# Side-chain swaps in an antibody Fv directed at a DUF4258 protein

The starting design was an antibody Fv, modelled against the strands and loops of a DUF4258 domain-containing protein. All structures and binding effects described here were predicted by computation, and none was measured. Residues are numbered sequentially along each chain.

Target: MNFEIIGKTEQIEVIASGKSIHDLRRLEKQYGQGKWRKLKGIALVRLTNGRIRRAELHWYEAHGMGKKEIKRKRYLD

Starting design: VH: EVQLVESGGGLVQPGGSLRLSCAASGYSISDSYVHWVRQAPGKGLEWIGGIDPFLNITIFSPKFKGRFTISADTSKNTAYLQMNSLRAEDTAVYYCARSNLMGVFAYWGQGTLVTVSS VL: DIQMTQSPSSLSASVGDRVTITCRASSSVSDDSLHWYQQKPGKAPKLLIYSDTRLQSGVPSRFSGSRSGTDFTLTISSLQPEDFATYYCQQDEFLKLLYTFGQGTKVEIK

Co-folded model of the target and the binder:
Amino acid sequence: MNFEIIGKTEQIEVIASGKSIHDLRRLEKQYGQGKWRKLKGIALVRLTNGRIRRAELHWYEAHGMGKKEIKRKRYLD
Amino acid sequence: EVQLVESGGGLVQPGGSLRLSCAASGYSISDSYVHWVRQAPGKGLEWIGGIDPFLNITIFSPKFKGRFTISADTSKNTAYLQMNSLRAEDTAVYYCARSNLMGVFAYWGQGTLVTVSS
Amino acid sequence: DIQMTQSPSSLSASVGDRVTITCRASSSVSDDSLHWYQQKPGKAPKLLIYSDTRLQSGVPSRFSGSRSGTDFTLTISSLQPEDFATYYCQQDEFLKLLYTFGQGTKVEIK
């Protein structure tokens, strides 16, 4: 990850789960069998240039395990 | 290999505060939720809440929002339960637990007793 | 949020009896989201059944789980002396990041 998450991640929502995850088979091969979900949330992030931005993050997890492929989907500030 | 050890329990007066610790070994707490579950004497299990230490996401049972907070220090591989404004009904054994990929509590600590009494 | 109601609260049974414990969800529950634990006095809970019906490794085959709608059942086909314990269901609310225990069922051996 080329950014740092600062403070709490909030407004947590499940946006895809199980079979509705397009890449489910790849996730299971790479990270293991489990009850995988794609989630989104909002956090402050510190960029490599030191700026702090409010961003929507997306990631995959299975009950808190994984936190894989965290992406800044968009900035909100 | 995975172990969870609670500490910090003891006797505290009503209105007091106490911080419990859950020291993990055999894995990084950044890899999963750490949960807190309590059990009053002779009563059932109650899920209090949990934390994802990596994303700093805290989740709580609706019953426990307010007086309790959950935090973690990943450099010490330890999660914490901060309890404030304690009452007699908060007397319980407090467990920490780790959930697995299937949403079960697969690993439990031994528990630490908190007694709230004058 | 989903509430889990166990019945009965307690029971007494003899070695060899078939024991059935029910856990009812207050609303619809995702597949594979209900788990069963055994707790003996002075010890942390131990997983028995996960994902509604799956037997945890090392757990005797006399334990089984089943589901019908919002009703979940733990069955001990032939009660043994070591099965004296309290049993809890736990729902993981897969889509809501919440976890809920039933209130428990104490099994006493006559």

Heavy-chain Phe54, Leu55 and Ile57 of CDR-H2 covered a patch including the target's Met1, Ile12, Trp59, Lys67 and Ile70. CDR-H3 paired its backbone with target Lys35 and, together with CDR-H1, met the target loop from His63 to Met65. Light-chain Phe94 of CDR-L3 lay across target Ser17, Lys35, Trp36 and Arg37.

## 1. Heavy-chain D31Y/light-chain D92L

Heavy-chain D31Y with light-chain D92L lowered predicted affinity relative to the start. Heavy-chain Asp31 had only grazed the target, whereas light-chain Asp92 had formed a salt bridge with target Lys35. Leucine cannot keep that charge pair, a plausible cost, but the swaps were not separated and the variant could not be placed reliably.

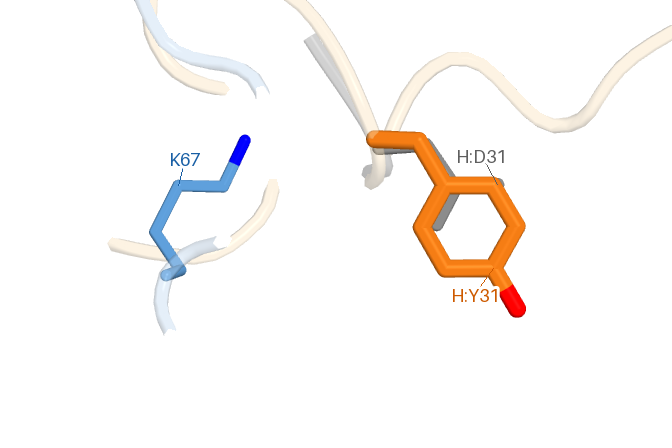
Heavy-chain D31Y near target Lys67, overlaid on the earlier pose, with the old side chain gray, the new one orange and the target blue. These views use one predicted model apiece and draw its polar contacts as dashes; some don't hold up in repeat predictions, and the text doesn't count them.

## 2. Heavy-chain L55N

With heavy-chain L55N, the Fv was less likely to bind, by the model. The leucine had rested against target Trp59 and Lys67 while its backbone hydrogen-bonded to target Thr9. No dependable binding geometry emerged for asparagine, whose polar amide was probably a poor match for this largely nonpolar surface.

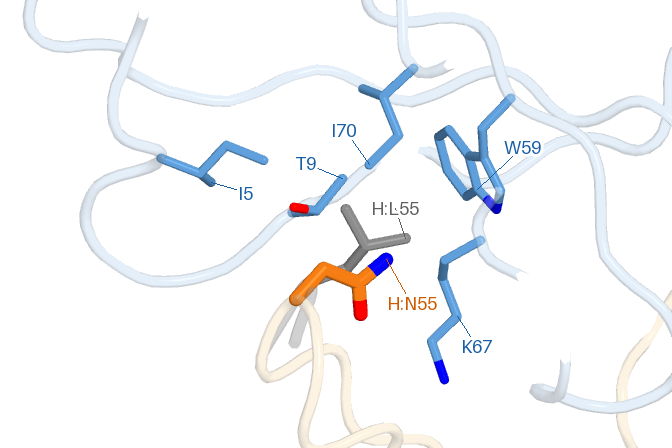
Heavy-chain L55N on the earlier pose, with target Thr9, Trp59 and Lys67.

## 3. Heavy-chain D52I/light-chain L97Y

Predicted affinity fell when heavy-chain D52I was combined with light-chain L97Y. Heavy-chain Asp52 had sat near the like charge of target Glu61 but also formed a salt bridge with target Lys67. Light-chain Leu97 had skirted target Arg37, Leu39 and Glu61. The new arrangement was uncertain; losing the bridge may have outweighed any relief from repulsion, or tyrosine may have fitted poorly.

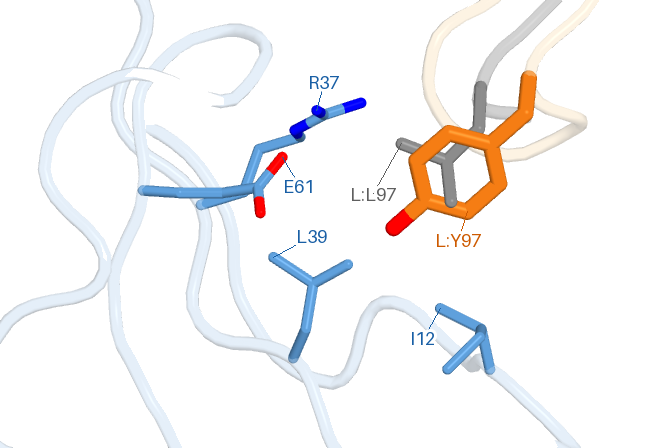
Light-chain L97Y on the earlier pose, with target Ile12, Arg37, Leu39 and Glu61.

## 4. Heavy-chain S30V/F54Y

The heavy-chain S30V/F54Y variant had lower predicted affinity. The serine had been marginal to the interface, while the phenylalanine had leaned on target Met1, Lys67 and Ile70. An added hydroxyl could be costly to bury there, although the model offered no trustworthy complex from which to judge either swap.

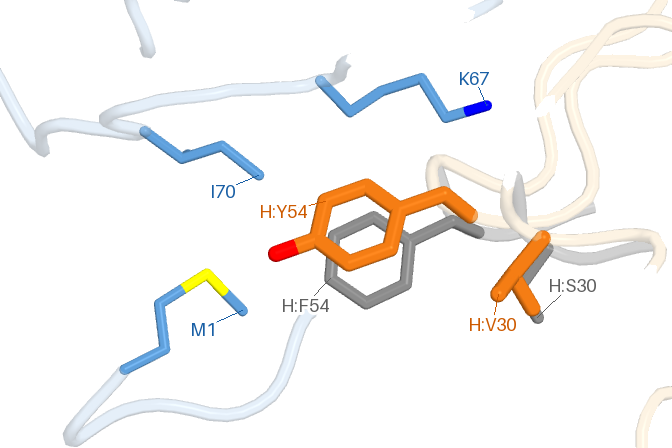
Heavy-chain S30V/F54Y on the earlier pose, with target Met1, Lys67 and Ile70.

## 5. Heavy-chain S32G/L55Q

The model rated heavy-chain S32G/L55Q less likely to bind. Glycine removed the side chain of a residue that had touched target Met65, and glutamine put an amide in place of the leucine beside target Trp59. The new contacts were unresolved, but a looser CDR-H1 or a polarity mismatch could account for the decline.

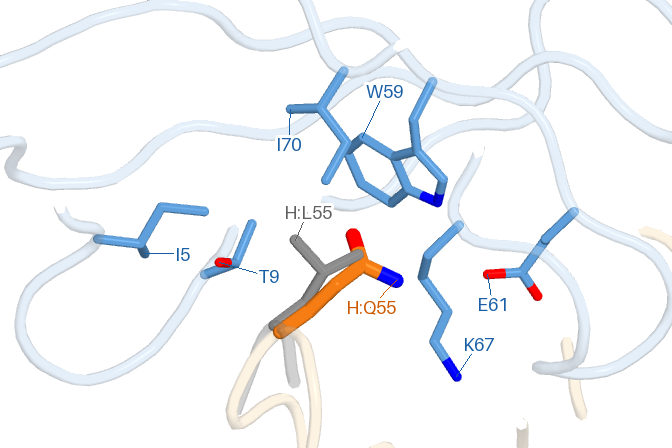
Heavy-chain L55Q on the earlier pose, with target Trp59, Glu61 and Lys67.

## 6. Light-chain L97K

On its own, light-chain L97K reduced predicted affinity. The leucine had made only glancing contact with target Arg37, Leu39 and Glu61, and the lysine variant found no well-defined placement. Despite the nearby glutamate, this site apparently suited a moderate nonpolar side chain better than a long, charged one.

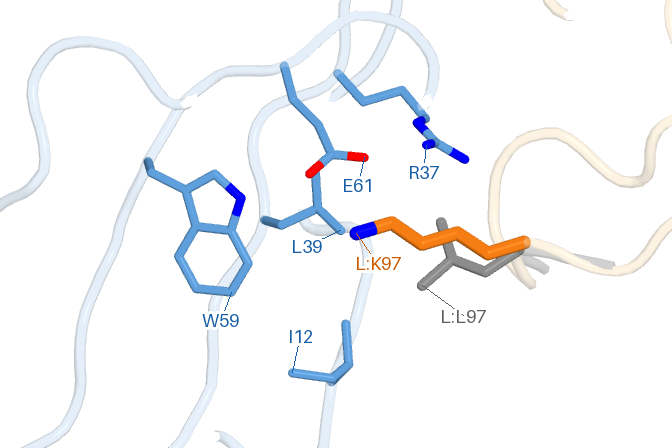
Light-chain L97K on the earlier pose, with target Arg37, Leu39 and Glu61.

## 7. Heavy-chain L55V/M102L

Heavy-chain L55V/M102L gave lower predicted affinity, so the starting design remained the current lead. The methionine had lain along target Gly34 and Lys35. Both swaps kept nonpolar character, which suggests a problem of shape: valine may have fallen short of target Trp59, or branched leucine may have replaced methionine badly. The modelled complex was too uncertain to decide.

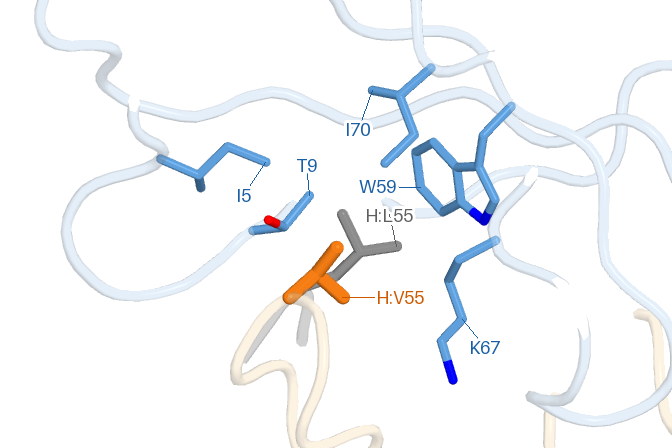
Heavy-chain L55V on the earlier pose, with target Trp59, Lys67 and Ile70.

## 8. Heavy-chain L101R/light-chain L95V

Heavy-chain L101R with light-chain L95V gave much higher predicted affinity, and the variant became the current lead. The arginine in CDR-H3 preserved leucine's backbone pairing with target Lys35 and its contacts with target Ala62 and Met65. It gave up packing against target Gln33 but added a hydrogen bond to the backbone of target Tyr31.

Arginine suits such a site because its aliphatic stem can pack while its tip donates hydrogen bonds. Light-chain residue 95 stayed at the fringe near target Val14 and Ser17, and light-chain Phe94 gained contact with target Gly18. The contacts made arginine a plausible contributor, but neither swap was tested alone.

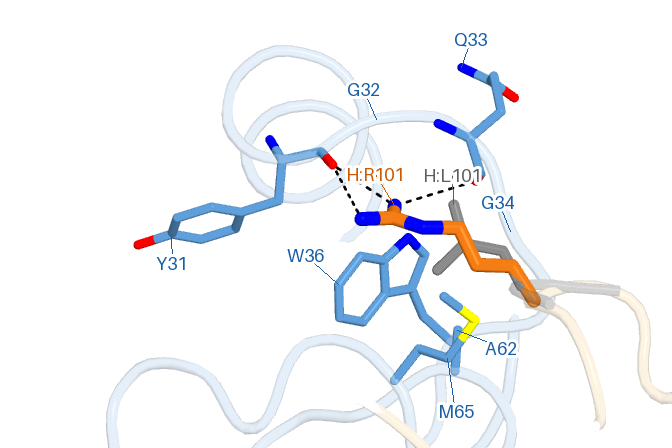
Heavy-chain L101R with target Tyr31, Gly32, Gln33, Ala62 and Met65.

## 9. Heavy-chain L55F/light-chain T53S

Predicted affinity rose with heavy-chain L55F and light-chain T53S, and both were carried forward. Phenylalanine retained the contacts with target Thr9, Trp59 and Lys67 and extended to target Ile5 and Ile70. Heavy-chain Phe54 also reached target Ile5, although heavy-chain Asp52 lost packing against target Lys67 and heavy-chain Asn56 lost a backbone bond to target Thr9.

Fuller coverage of a nonpolar patch would fit the earlier setbacks with asparagine, glutamine and valine. Light-chain residue 53 made no persistent target contact before or after, though an indirect contribution remained possible.

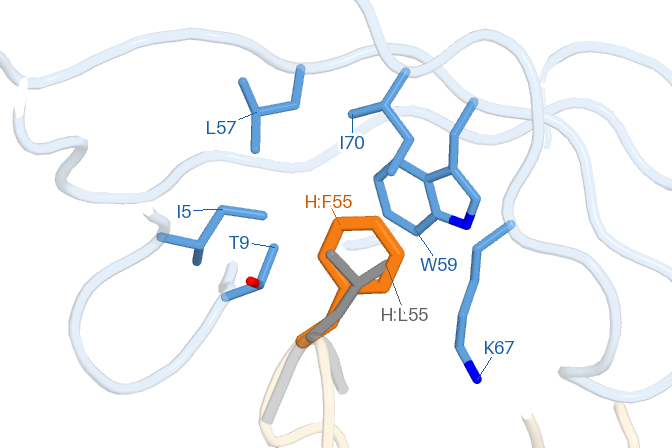
Heavy-chain L55F with target Ile5, Thr9, Trp59, Lys67 and Ile70.

## 10. Heavy-chain R98Y

By the model, heavy-chain R98Y was far less likely to bind than the current lead. The arginine had merely brushed target Met65, and tyrosine made no lasting contact. Elsewhere, contacts shifted: heavy-chain Tyr33 left target Gly64 and heavy-chain Phe54 left target Ile5, while heavy-chain Arg101 met target His63. The original residue, at the base of CDR-H3, may have supported the loop's shape.

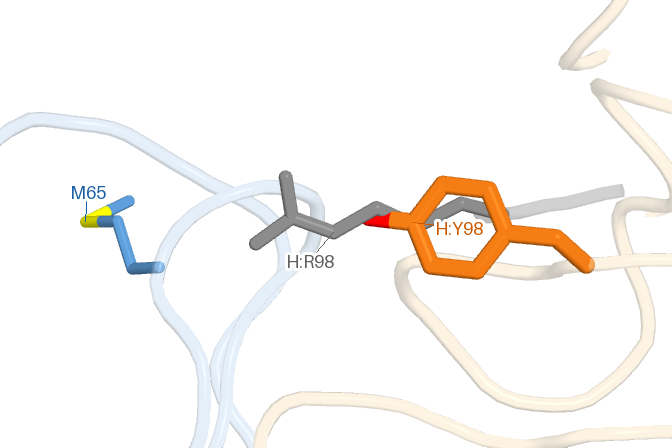
Heavy-chain R98Y with target Met65.

## 11. Heavy-chain D31E/G103W

Heavy-chain D31E/G103W sharply lowered predicted affinity. Both original residues had scarcely met the target. Glutamate now made a backbone bond to target Gly64, and tryptophan pressed against target Lys35, Arg37, Glu61 and His63. However, heavy-chain Ser30, Tyr33 and Phe54 lost interactions with target Lys67, Gly64 and Met1, respectively. The bulky ring may have won its contacts by unsettling the surrounding fit, though its effect was not isolated.

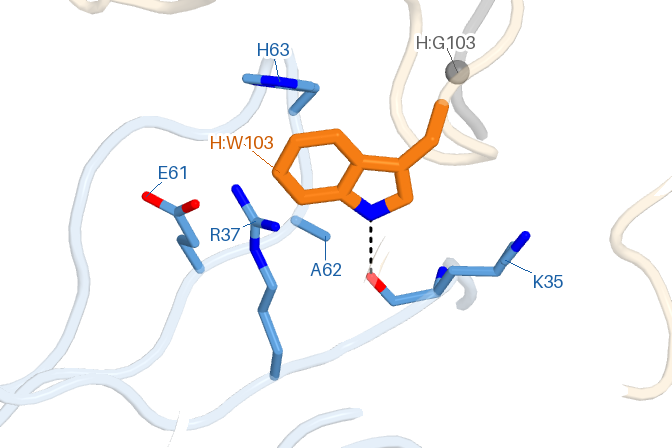
Heavy-chain G103W with target Lys35, Arg37, Glu61 and His63.

## 12. Heavy-chain F54W/N56K

After heavy-chain F54W/N56K, predicted affinity was much lower. Tryptophan kept phenylalanine's contacts with target Met1 and Lys67 but lost those with target Ile5 and Ile70. The new lysine lay against target Lys8, as asparagine had, bringing like charges together. Poorer ring fit and repulsion were both plausible causes.

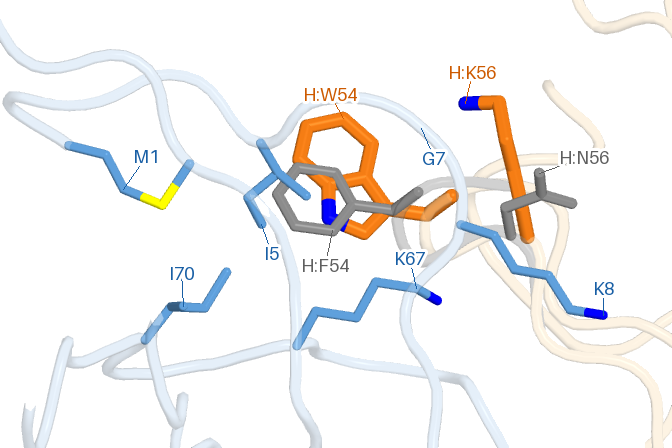
Heavy-chain F54W/N56K with target Met1, Ile5, Lys8, Lys67 and Ile70.

## 13. Light-chain V95L/L97D

Light-chain V95L/L97D made binding far less likely in the model. In the current lead, the valine's backbone hydrogen-bonded to target Arg37, and light-chain Leu97 had settled against target Arg37 and His63. The variant lost these interactions. Aspartate formed no salt bridge with the arginine, again suggesting that light-chain position 97 preferred leucine, although the other swap may have shared the cost.

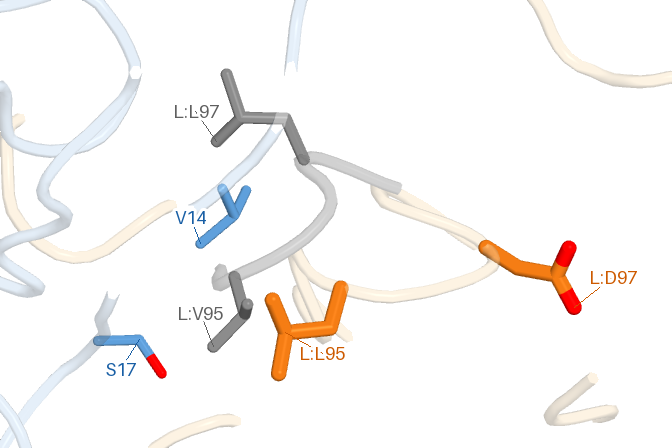
Light-chain V95L/L97D with target Val14 and Ser17, the old binder overlaid on the new pose.

## 14. Heavy-chain S99A

The single swap heavy-chain S99A raised predicted affinity and joined the current lead. Serine had hydrogen-bonded to the backbone of target His63, whereas alanine only skimmed target Met65. The contacts did not explain the gain; possibly the bond had not repaid the cost of stripping water from the hydroxyl.

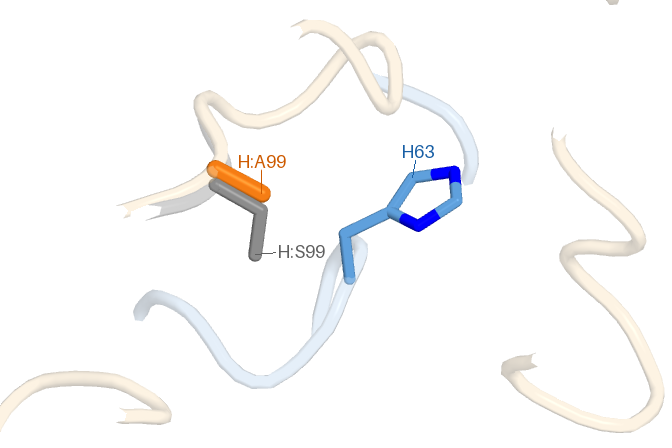
Heavy-chain S99A with target His63.

## 15. Light-chain V29S

Light-chain V29S was more likely to bind, by the model, and was kept. Neither side chain at this CDR-L1 position engaged the target consistently. Elsewhere, light-chain Asp31 gained a hydrogen bond to target Ser17, heavy-chain Arg101 bonded to the backbone of target Gly32, and heavy-chain Asn56 met target Gly7. Some contacts with target Lys35 and Ile5 disappeared. The benefit was probably indirect, perhaps through a change in loop shape.

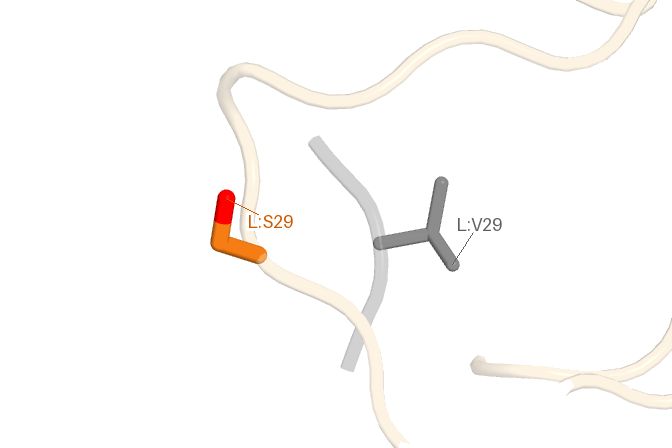
Light-chain V29S, the old binder overlaid on the new pose, with no target residue near enough to draw.

## The resulting design and the target's preferences

The best design combined heavy-chain L55F/S99A/L101R with light-chain V29S/T53S/L95V. Its predicted affinity was much higher than that of the start, and its interface was modelled with confidence.

Final design: VH: EVQLVESGGGLVQPGGSLRLSCAASGYSISDSYVHWVRQAPGKGLEWIGGIDPFFNITIFSPKFKGRFTISADTSKNTAYLQMNSLRAEDTAVYYCARANRMGVFAYWGQGTLVTVSS VL: DIQMTQSPSSLSASVGDRVTITCRASSSSSDDSLHWYQQKPGKAPKLLIYSDSRLQSGVPSRFSGSRSGTDFTLTISSLQPEDFATYYCQQDEFVKLLYTFGQGTKVEIK

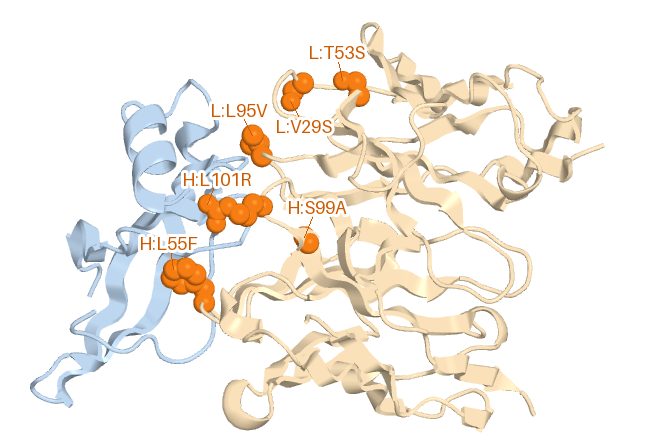
The final complex, with the target pale blue, the binder pale orange and side chains that differ from the start as orange spheres.

The predictions favored phenylalanines at heavy-chain positions 54 and 55, which with heavy-chain Ile57 covered the nonpolar patch around target Trp59 and Ile70. Beside them, heavy-chain Asp52 kept its salt bridge to target Lys67. At heavy-chain position 101, the favored designs carried arginine, long enough to lie against target Ala62 and Met65 and reach the target backbone from Tyr31 to Gln33. Light-chain Phe94 and Leu97 supplied nonpolar contact around target Arg37, and light-chain Asp92 offered a polar partner for target His63. Single swaps supported alanine at heavy-chain position 99 and serine at light-chain position 29.

The predictions disfavored variants with polar or smaller residues at heavy-chain position 55, larger rings at heavy-chain position 54, tryptophan in place of heavy-chain Gly103, lysine beside target Lys8, or charged or aromatic residues at light-chain position 97, although most of this evidence came from paired swaps. They also favored leaving heavy-chain Arg98 in place, however little it touched the target.